The target is a putative glucosamine-6-phosphate deaminase from Vibrio.

Target sequence: MNITHLKTHQDVSTYVARQLTAQVQLNPACRIILASGGTPSDAYQIAAEQLLYTDTSRVTIIKLDEWVGLPEGNGSSCEYQLQREVIRPWGIEPHHYLSLDGSATPIEDEAKRVRERLADMPSPSLCILGLGLNGHIGFLEPSHSLPHRTSVVELHPMSKKHPMVNNQYDVEFGITIGVGDIMECDKVILVVTGKHKQQILSKLLDSDITTLLPASLLKLHPNVEIVADDEALLSD

Starting binder sequence: SFNRTDRIINRLAALTEEQRRELAEMMGVTLEEYDAEYELLVYLYDHGAKDAIKSSDEFLRLSEEFLDRINQ

Co-folded model of the target and the binder:
Amino acid sequence: MNITHLKTHQDVSTYVARQLTAQVQLNPACRIILASGGTPSDAYQIAAEQLLYTDTSRVTIIKLDEWVGLPEGNGSSCEYQLQREVIRPWGIEPHHYLSLDGSATPIEDEAKRVRERLADMPSPSLCILGLGLNGHIGFLEPSHSLPHRTSVVELHPMSKKHPMVNNQYDVEFGITIGVGDIMECDKVILVVTGKHKQQILSKLLDSDITTLLPASLLKLHPNVEIVADDEALLSD
Amino acid sequence: SFNRTDRIINRLAALTEEQRRELAEMMGVTLEEYDAEYELLVYLYDHGAKDAIKSSDEFLRLSEEFLDRINQ
């Protein structure tokens, strides 16, 4: 794993945005897997500014994961974020966006559809991931086994019946790109910022490869870059 | 956007155990309940769950009030 150590969250976001726009400039028909979440959000918005006059009509965006069963148009969905930060501002053509529809019924048919679409396309050139406090990537939670391909997964117990979540949502499942799909990308960027990530990032760097720390599987990939700020990398 | 939530999460990560205990007491919860709510907030933030984060508005408000008192 290669580590790019930058000073601030803003520096990390600027760097990741440049990696994204350089990929588009190098290959205008590239295929990119994107995580949602707060960590990469600024990078996507910076990239949108840098792509304002770039022809993105042949760029493919692949959604990493989605909550199953959120109300349509819900602002907590991964879809809501990616539409506002990437699909619309980057000028991505709707038919070049491989989404995961969390409201599809039956949800297993949606997982099958996406598995088949990924099998029929060339490997994506880039994947952007965040790092969870327990070492999860996407909805790949610590487990004795992880899905190889796009699958419906049970969410971590923290996300289900917690009193705060239960007041608004009862979400039990996610749909996610599999470990094999991530490993087939030409490059993976793991974005890690903030003091709250320091302990899990330190654990990841010292860890053996185990499904009980899902991000540790990235150590098997030949081209992984961790992009992190001072707060995530430096001990007090 | 996520900027307020990110700032609060990061500032809370710097609290000592004594300060977390004080914040939990201000909220009327145990330290264990406080820590569980903090972890859930980070989980929701990491997945971009904005509407779910809004249901945490009381936690965010009290946290920000406390942080401002201690100049964190």

All structures and effects on binding described here are computed predictions, not measurements.

With the starting binder as the reference, what does the swap Asp46Thr in its third helix do?

Prediction: Predicted affinity is much lower, and the design cannot be placed reliably on the target. In the reference, Asp46 forms a salt bridge with target Lys197. Neutral threonine cannot replace that charge, which suggests that the pairing is an important anchor.

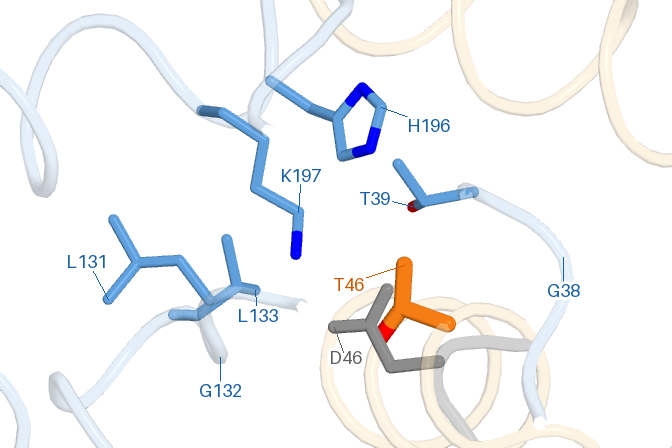
Asp46Thr overlaid on the reference pose near target Lys197 and His196, with the old side chain gray, the new one orange and target residues blue. Only one of the repeated predictions is pictured each time, with dashes for its possible hydrogen bonds; the text counts only contacts that most of the models share.

How does a design combining Ile9Leu, Ala36Tyr and Asp51Leu fare?

Prediction: Predicted affinity decreases. Ile9 rests against target His196, whereas leucine only grazes it. Leu51 keeps its backbone hydrogen bond to target Ser76 but loses aspartate's bond to the backbone of target Gly75. Tyr36 adds a hydrogen bond to target Met158 and packing against Met158 and His162. The losses may outweigh the gains, but the swaps cannot be judged separately.

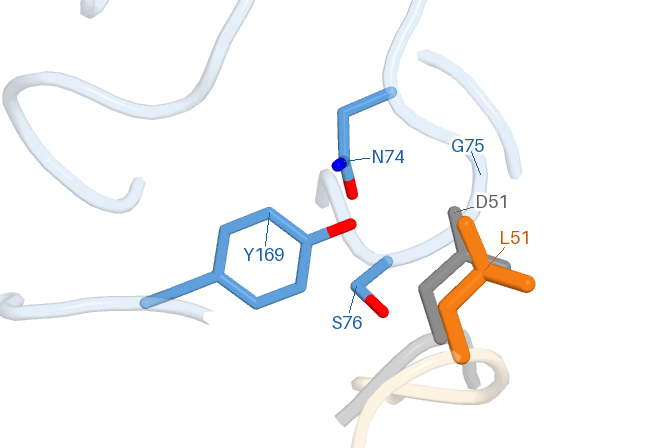
Asp51Leu beside target Gly75 and Ser76.

What follows from Ile9Asn alone, in the binder's first helix?

Prediction: Predicted affinity decreases sharply, and no dependable binding arrangement emerges. Isoleucine offers a nonpolar surface to the ring of target His196. Polar asparagine probably makes a poor substitute in that contact.

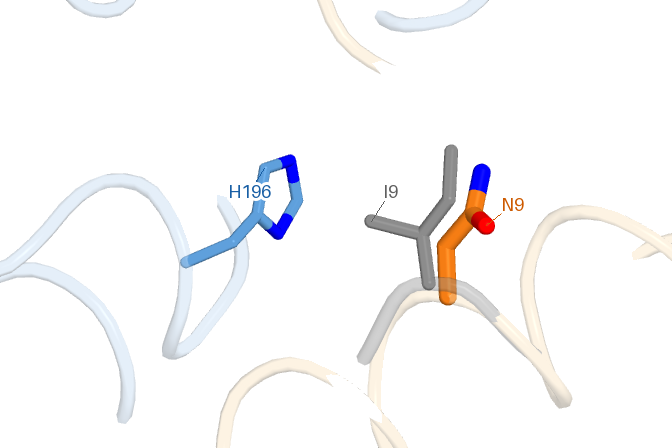
Ile9Asn overlaid on the reference pose beside target His196.

Does Ser55Thr, in the binder's fourth helix, make a difference?

Prediction: Predicted affinity is lower. Ser55 has no consistent partner, and threonine, with its extra methyl group, merely brushes target Met164. Elsewhere, binder Phe2 loses contact with target Gln81. These small shifts do not clearly explain the result.

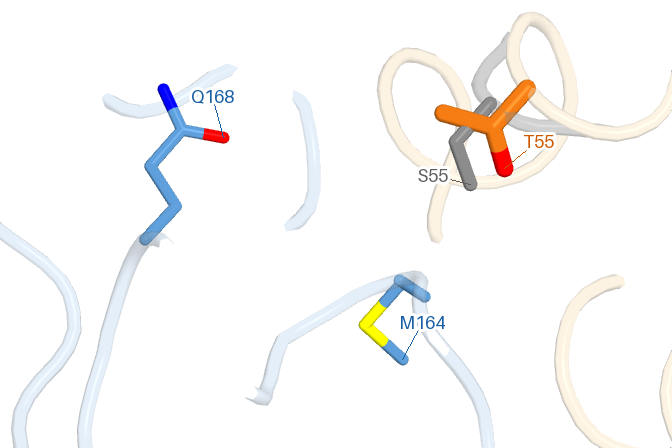
Ser55Thr near target Met164 and Gln168.

What happens with Ala36Asp in the binder's third helix?

Prediction: Predicted affinity is far lower, with the binder's placement left uncertain. Ala36 makes no lasting contact, but the earlier tyrosine here reaches target Met158 and His162, so the position faces the target. A short, charged side chain may be costly to shield from water there.

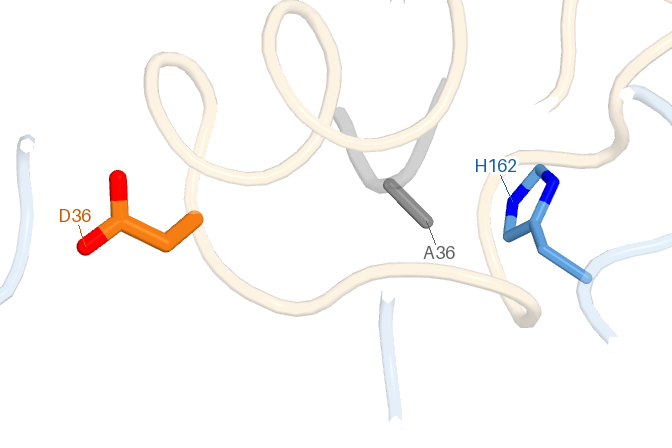
Ala36Asp overlaid on the reference pose near target His162.

How does the binder respond to Leu40Gln, Leu44Asp and Ala49Phe together?

Prediction: This design has lower predicted affinity. Gln40 hydrogen bonds to the backbone of target Met158 but gives up leucine's packing against target His162, which Asp44 hardly reaches. In the binder's loop, Phe49 extends beyond target Ser76 to Trp67 and His162. Meanwhile, binder Tyr43 leaves target Trp67, and binder Asp51 loses its hydrogen bond to target Gly75. Replacing leucines with polar residues may be the cost, though no swap is isolated.

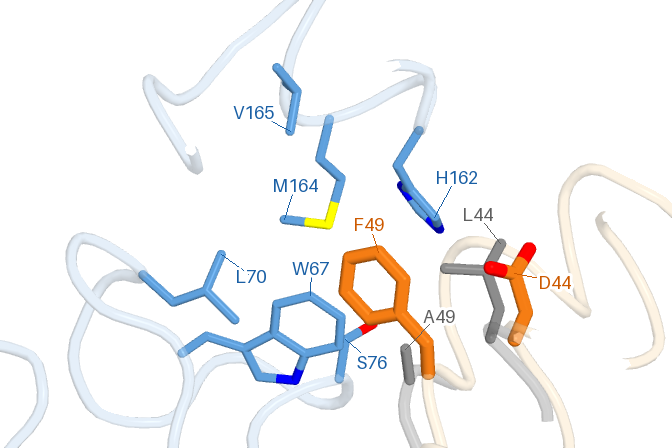
Ala49Phe and Leu44Asp near target Trp67, Ser76 and His162.

What is the effect of Glu37Leu in the binder's third helix?

Prediction: Predicted affinity increases, and this design becomes the reference. Glutamate has no steady partner, whereas leucine nestles against target His162, Met164 and Val165. A nonpolar side chain appears to suit this largely hydrophobic loop, enough to offset the lost contact between binder Leu40 and target His162.

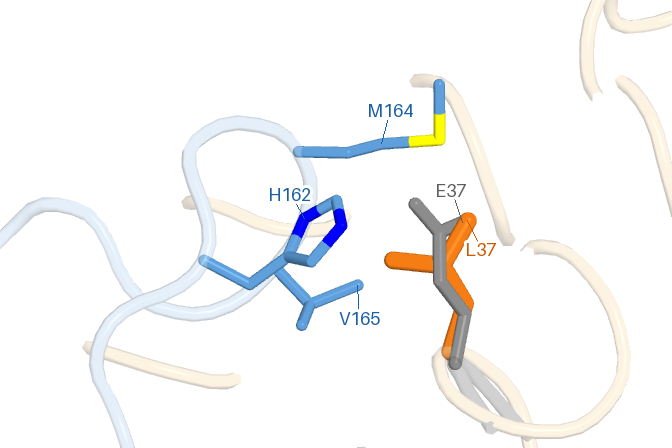
Glu37Leu with target His162, Met164 and Val165.

With Leu37 carried forward, what does Glu39Pro do in the same helix?

Prediction: Predicted affinity is lower than the reference's. Glu39 lies against target Met158, while proline loses that contact and only skims target Leu133. Proline also lacks the backbone hydrogen needed for helical bonding, so it may distort the main binding helix.

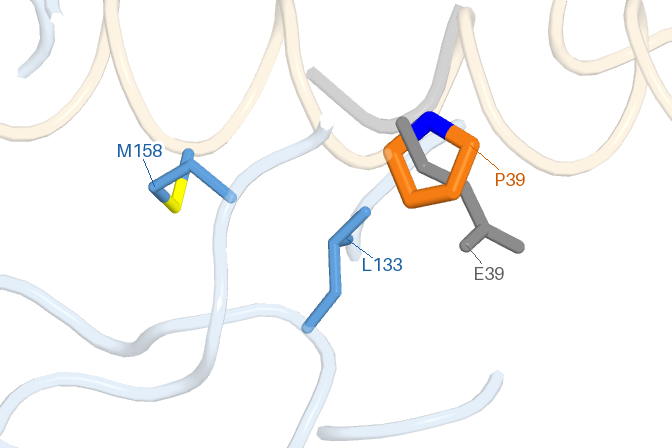
Glu39Pro near target Leu133 and Met158.

How does Leu44Trp, further along that binder helix, compare with the reference?

Prediction: Predicted affinity is higher, so Trp44 joins Leu37 in the reference. Leucine contacts target Tyr169, while tryptophan meets target Trp67. Binder Ser55 also gains contact with target Asn166, although binder Tyr43 parts from target His136. The broad aromatic ring plausibly fills this space more fully.

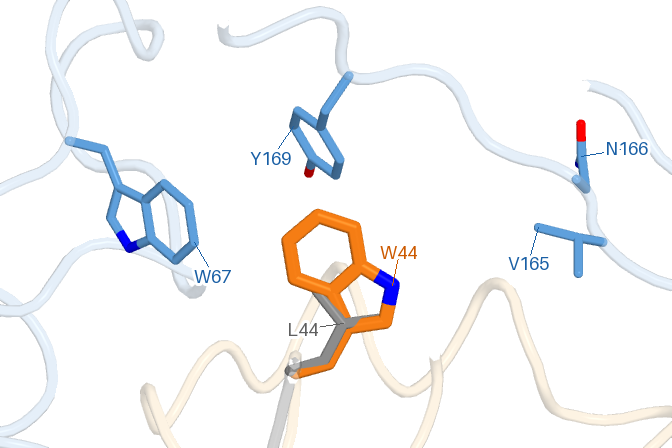
Leu44Trp among target Trp67, Val165, Asn166 and Tyr169.

What about Tyr45Thr at the neighboring binder position?

Prediction: Predicted affinity decreases. Threonine preserves the bond between the binder's backbone and that of target Gly38, but loses tyrosine's packing and additional hydrogen bond there. Binder Phe2 also shifts from target Gly38, Ser41 and Gln81 to target His9. The tyrosine ring may both cover the exposed glycine and help position Phe2.

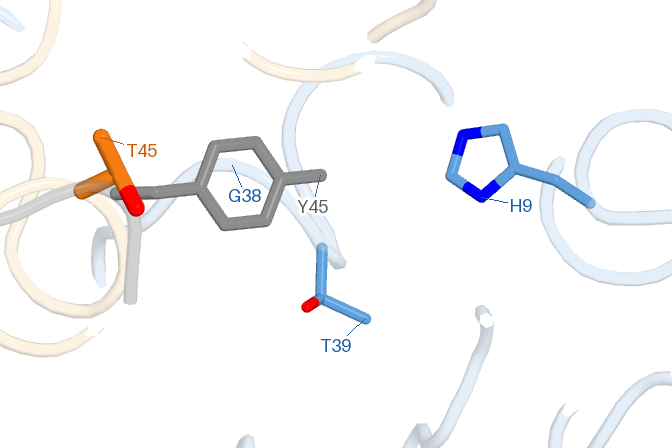
Tyr45Thr near target His9, Gly38 and Thr39.

How does Phe2Val, near the binder's amino terminus, turn out?

Prediction: There is a large decrease in predicted affinity. Phenylalanine lies across target Gly38, Ser41 and Gln81, while valine holds no stable contact. Both are hydrophobic, so the ring's reach and flat shape probably matter.

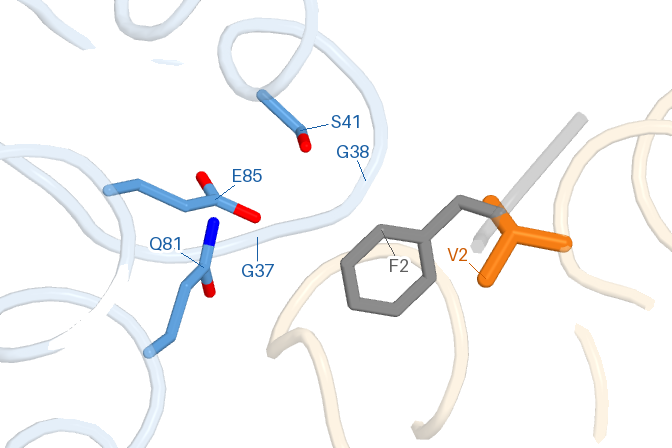
Phe2Val with target Gly38, Ser41 and Gln81.

What does Asp68Asn do in the binder's fourth helix?

Prediction: Predicted affinity is essentially unchanged, and the reference keeps Asp68. Neither side chain engages the target, so removing this charge appears to matter little.

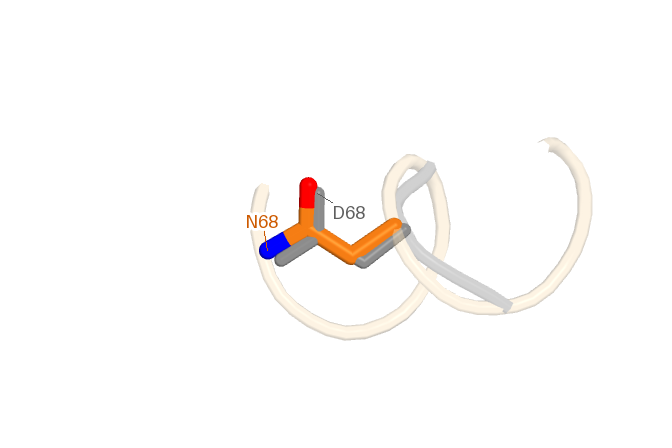
Asp68Asn, with no target residue close enough to be drawn.

What comes of combining Val29Ile, in a binder loop, with Lys50Glu and Ser56Ala in the fourth helix?

Prediction: Predicted affinity increases, and all three swaps enter the reference. Lys50 only grazes the target, but Glu50 forms a salt bridge with target Arg84 and a backbone hydrogen bond with target Gly75. Ile29 contacts target Met164 where valine meets His162, and Ala56, like serine, stays on the fringe. The complementary charge is an attractive explanation, but it is not tested alone.

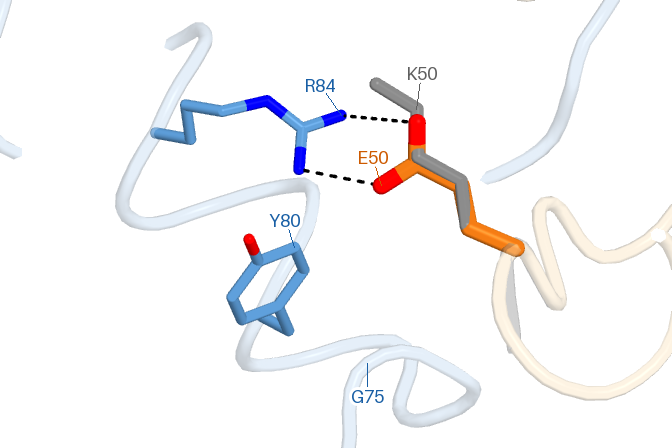
Lys50Glu near target Gly75, Tyr80 and Arg84.

How does a design with Val42Asn, Tyr43Arg and Gly48Leu compare?

Prediction: Its predicted affinity is much lower, and its position on the target is unresolved. In the reference, Val42 sits against target Leu133 and His196, Tyr43 meets target Trp67 and His136, and Gly48 occupies a loop near target Gly37. Lost nonpolar and aromatic packing, or a crowded loop, could each contribute.

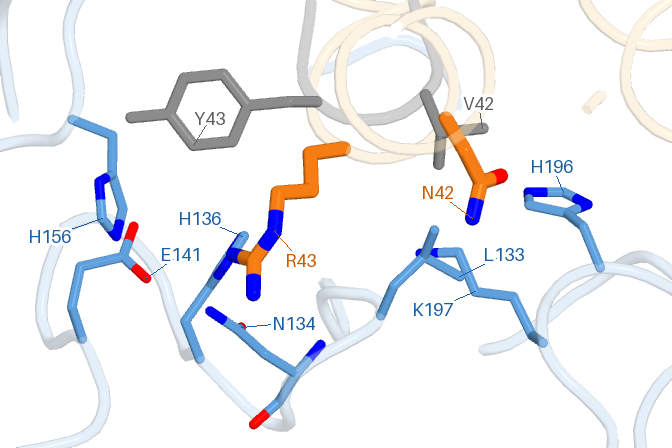
Tyr43Arg and Val42Asn overlaid on the reference pose near target Leu133, His136 and His196.

What happens when the binder takes Phe2Leu, Ile9Leu and Gly48Gln?

Prediction: Predicted affinity decreases greatly. Leu2 loses phenylalanine's contacts, and Leu9 again scarcely reaches target His196. Gln48 gains packing against target Gly37 and Gln81, but binder His47 loses its backbone hydrogen bond to target Ser36. The loss at position 2 echoes Phe2Val, although the other swaps may share responsibility.

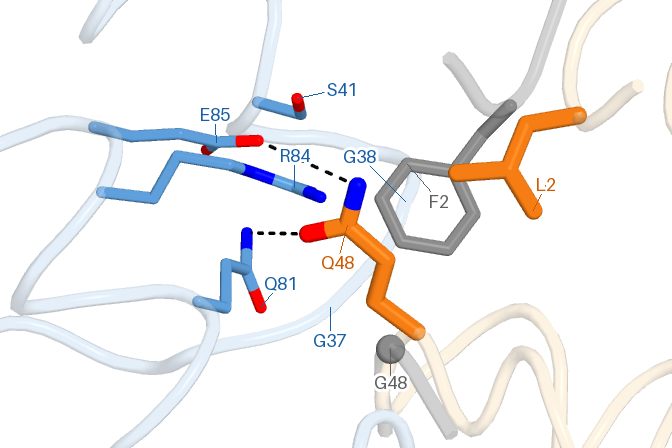
Gly48Gln and Phe2Leu near target Gly37, Ser41 and Gln81.

What is the outcome of Leu40Lys, Gly48Leu and Leu62Lys in the binder?

Prediction: Predicted affinity is far lower. Like the leucines they replace, Lys40 contacts target Met158 and Lys62 brushes target Met164. Leu48 presses against target Gly37 and Gln81, while binder Phe2 loses target Ser41 and Gln81. Bulk at position 48 may displace Phe2, though charges beside the methionines could also be unfavorable.

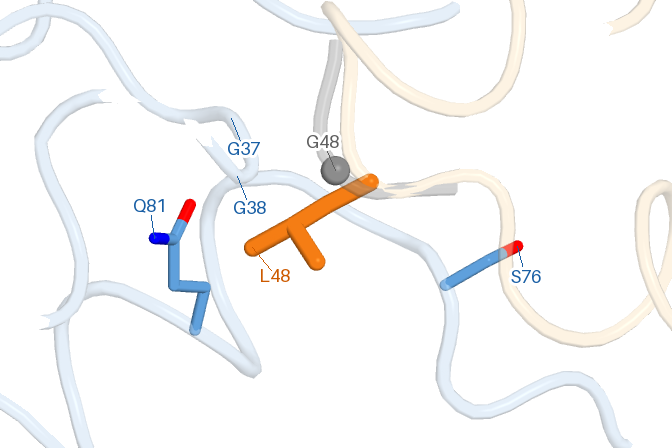
Gly48Leu among target Gly37, Gly38, Ser76 and Gln81.

The best design overall carries Val29Ile, Glu37Leu, Leu44Trp, Lys50Glu and Ser56Ala. Its interface is modelled with confidence, and its predicted affinity is much higher than the starting binder's.

Final binder sequence: SFNRTDRIINRLAALTEEQRRELAEMMGITLEEYDALYELLVYWYDHGAEDAIKSADEFLRLSEEFLDRINQ

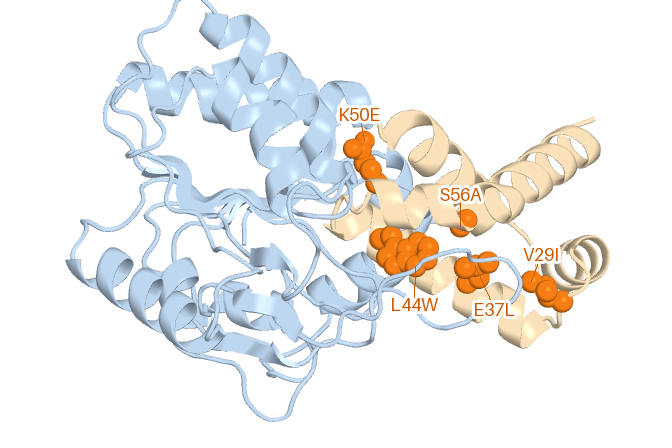
The final complex, with the target pale blue, the binder pale orange and side chains that differ from the start as orange spheres.

The predictions favor a binder centered on its third helix. There, acidic Asp46 pairs with target Lys197, Tyr45 covers target Gly38, and nonpolar Leu37 meets target His162, Met164 and Val165. A large aromatic suits binder position 44, where tryptophan contacts target Trp67 at first and Val165 in the final design. In the first helix, the predictions favor aromatic Phe2 against target Gly38, Ser41 and Gln81, and hydrophobic Ile9 against target His196.

Combined swaps give less certain support for binder Glu50 opposite target Arg84, and for keeping the binder's nonpolar Leu40 and Val42, aromatic Tyr43, small Gly48 and hydrogen-bonding Asp51. The predictions argue against removing the binder's charge at 46, shrinking its side chains at 2 or 45, making 9 polar, placing an acid at 36 or putting proline within the third helix.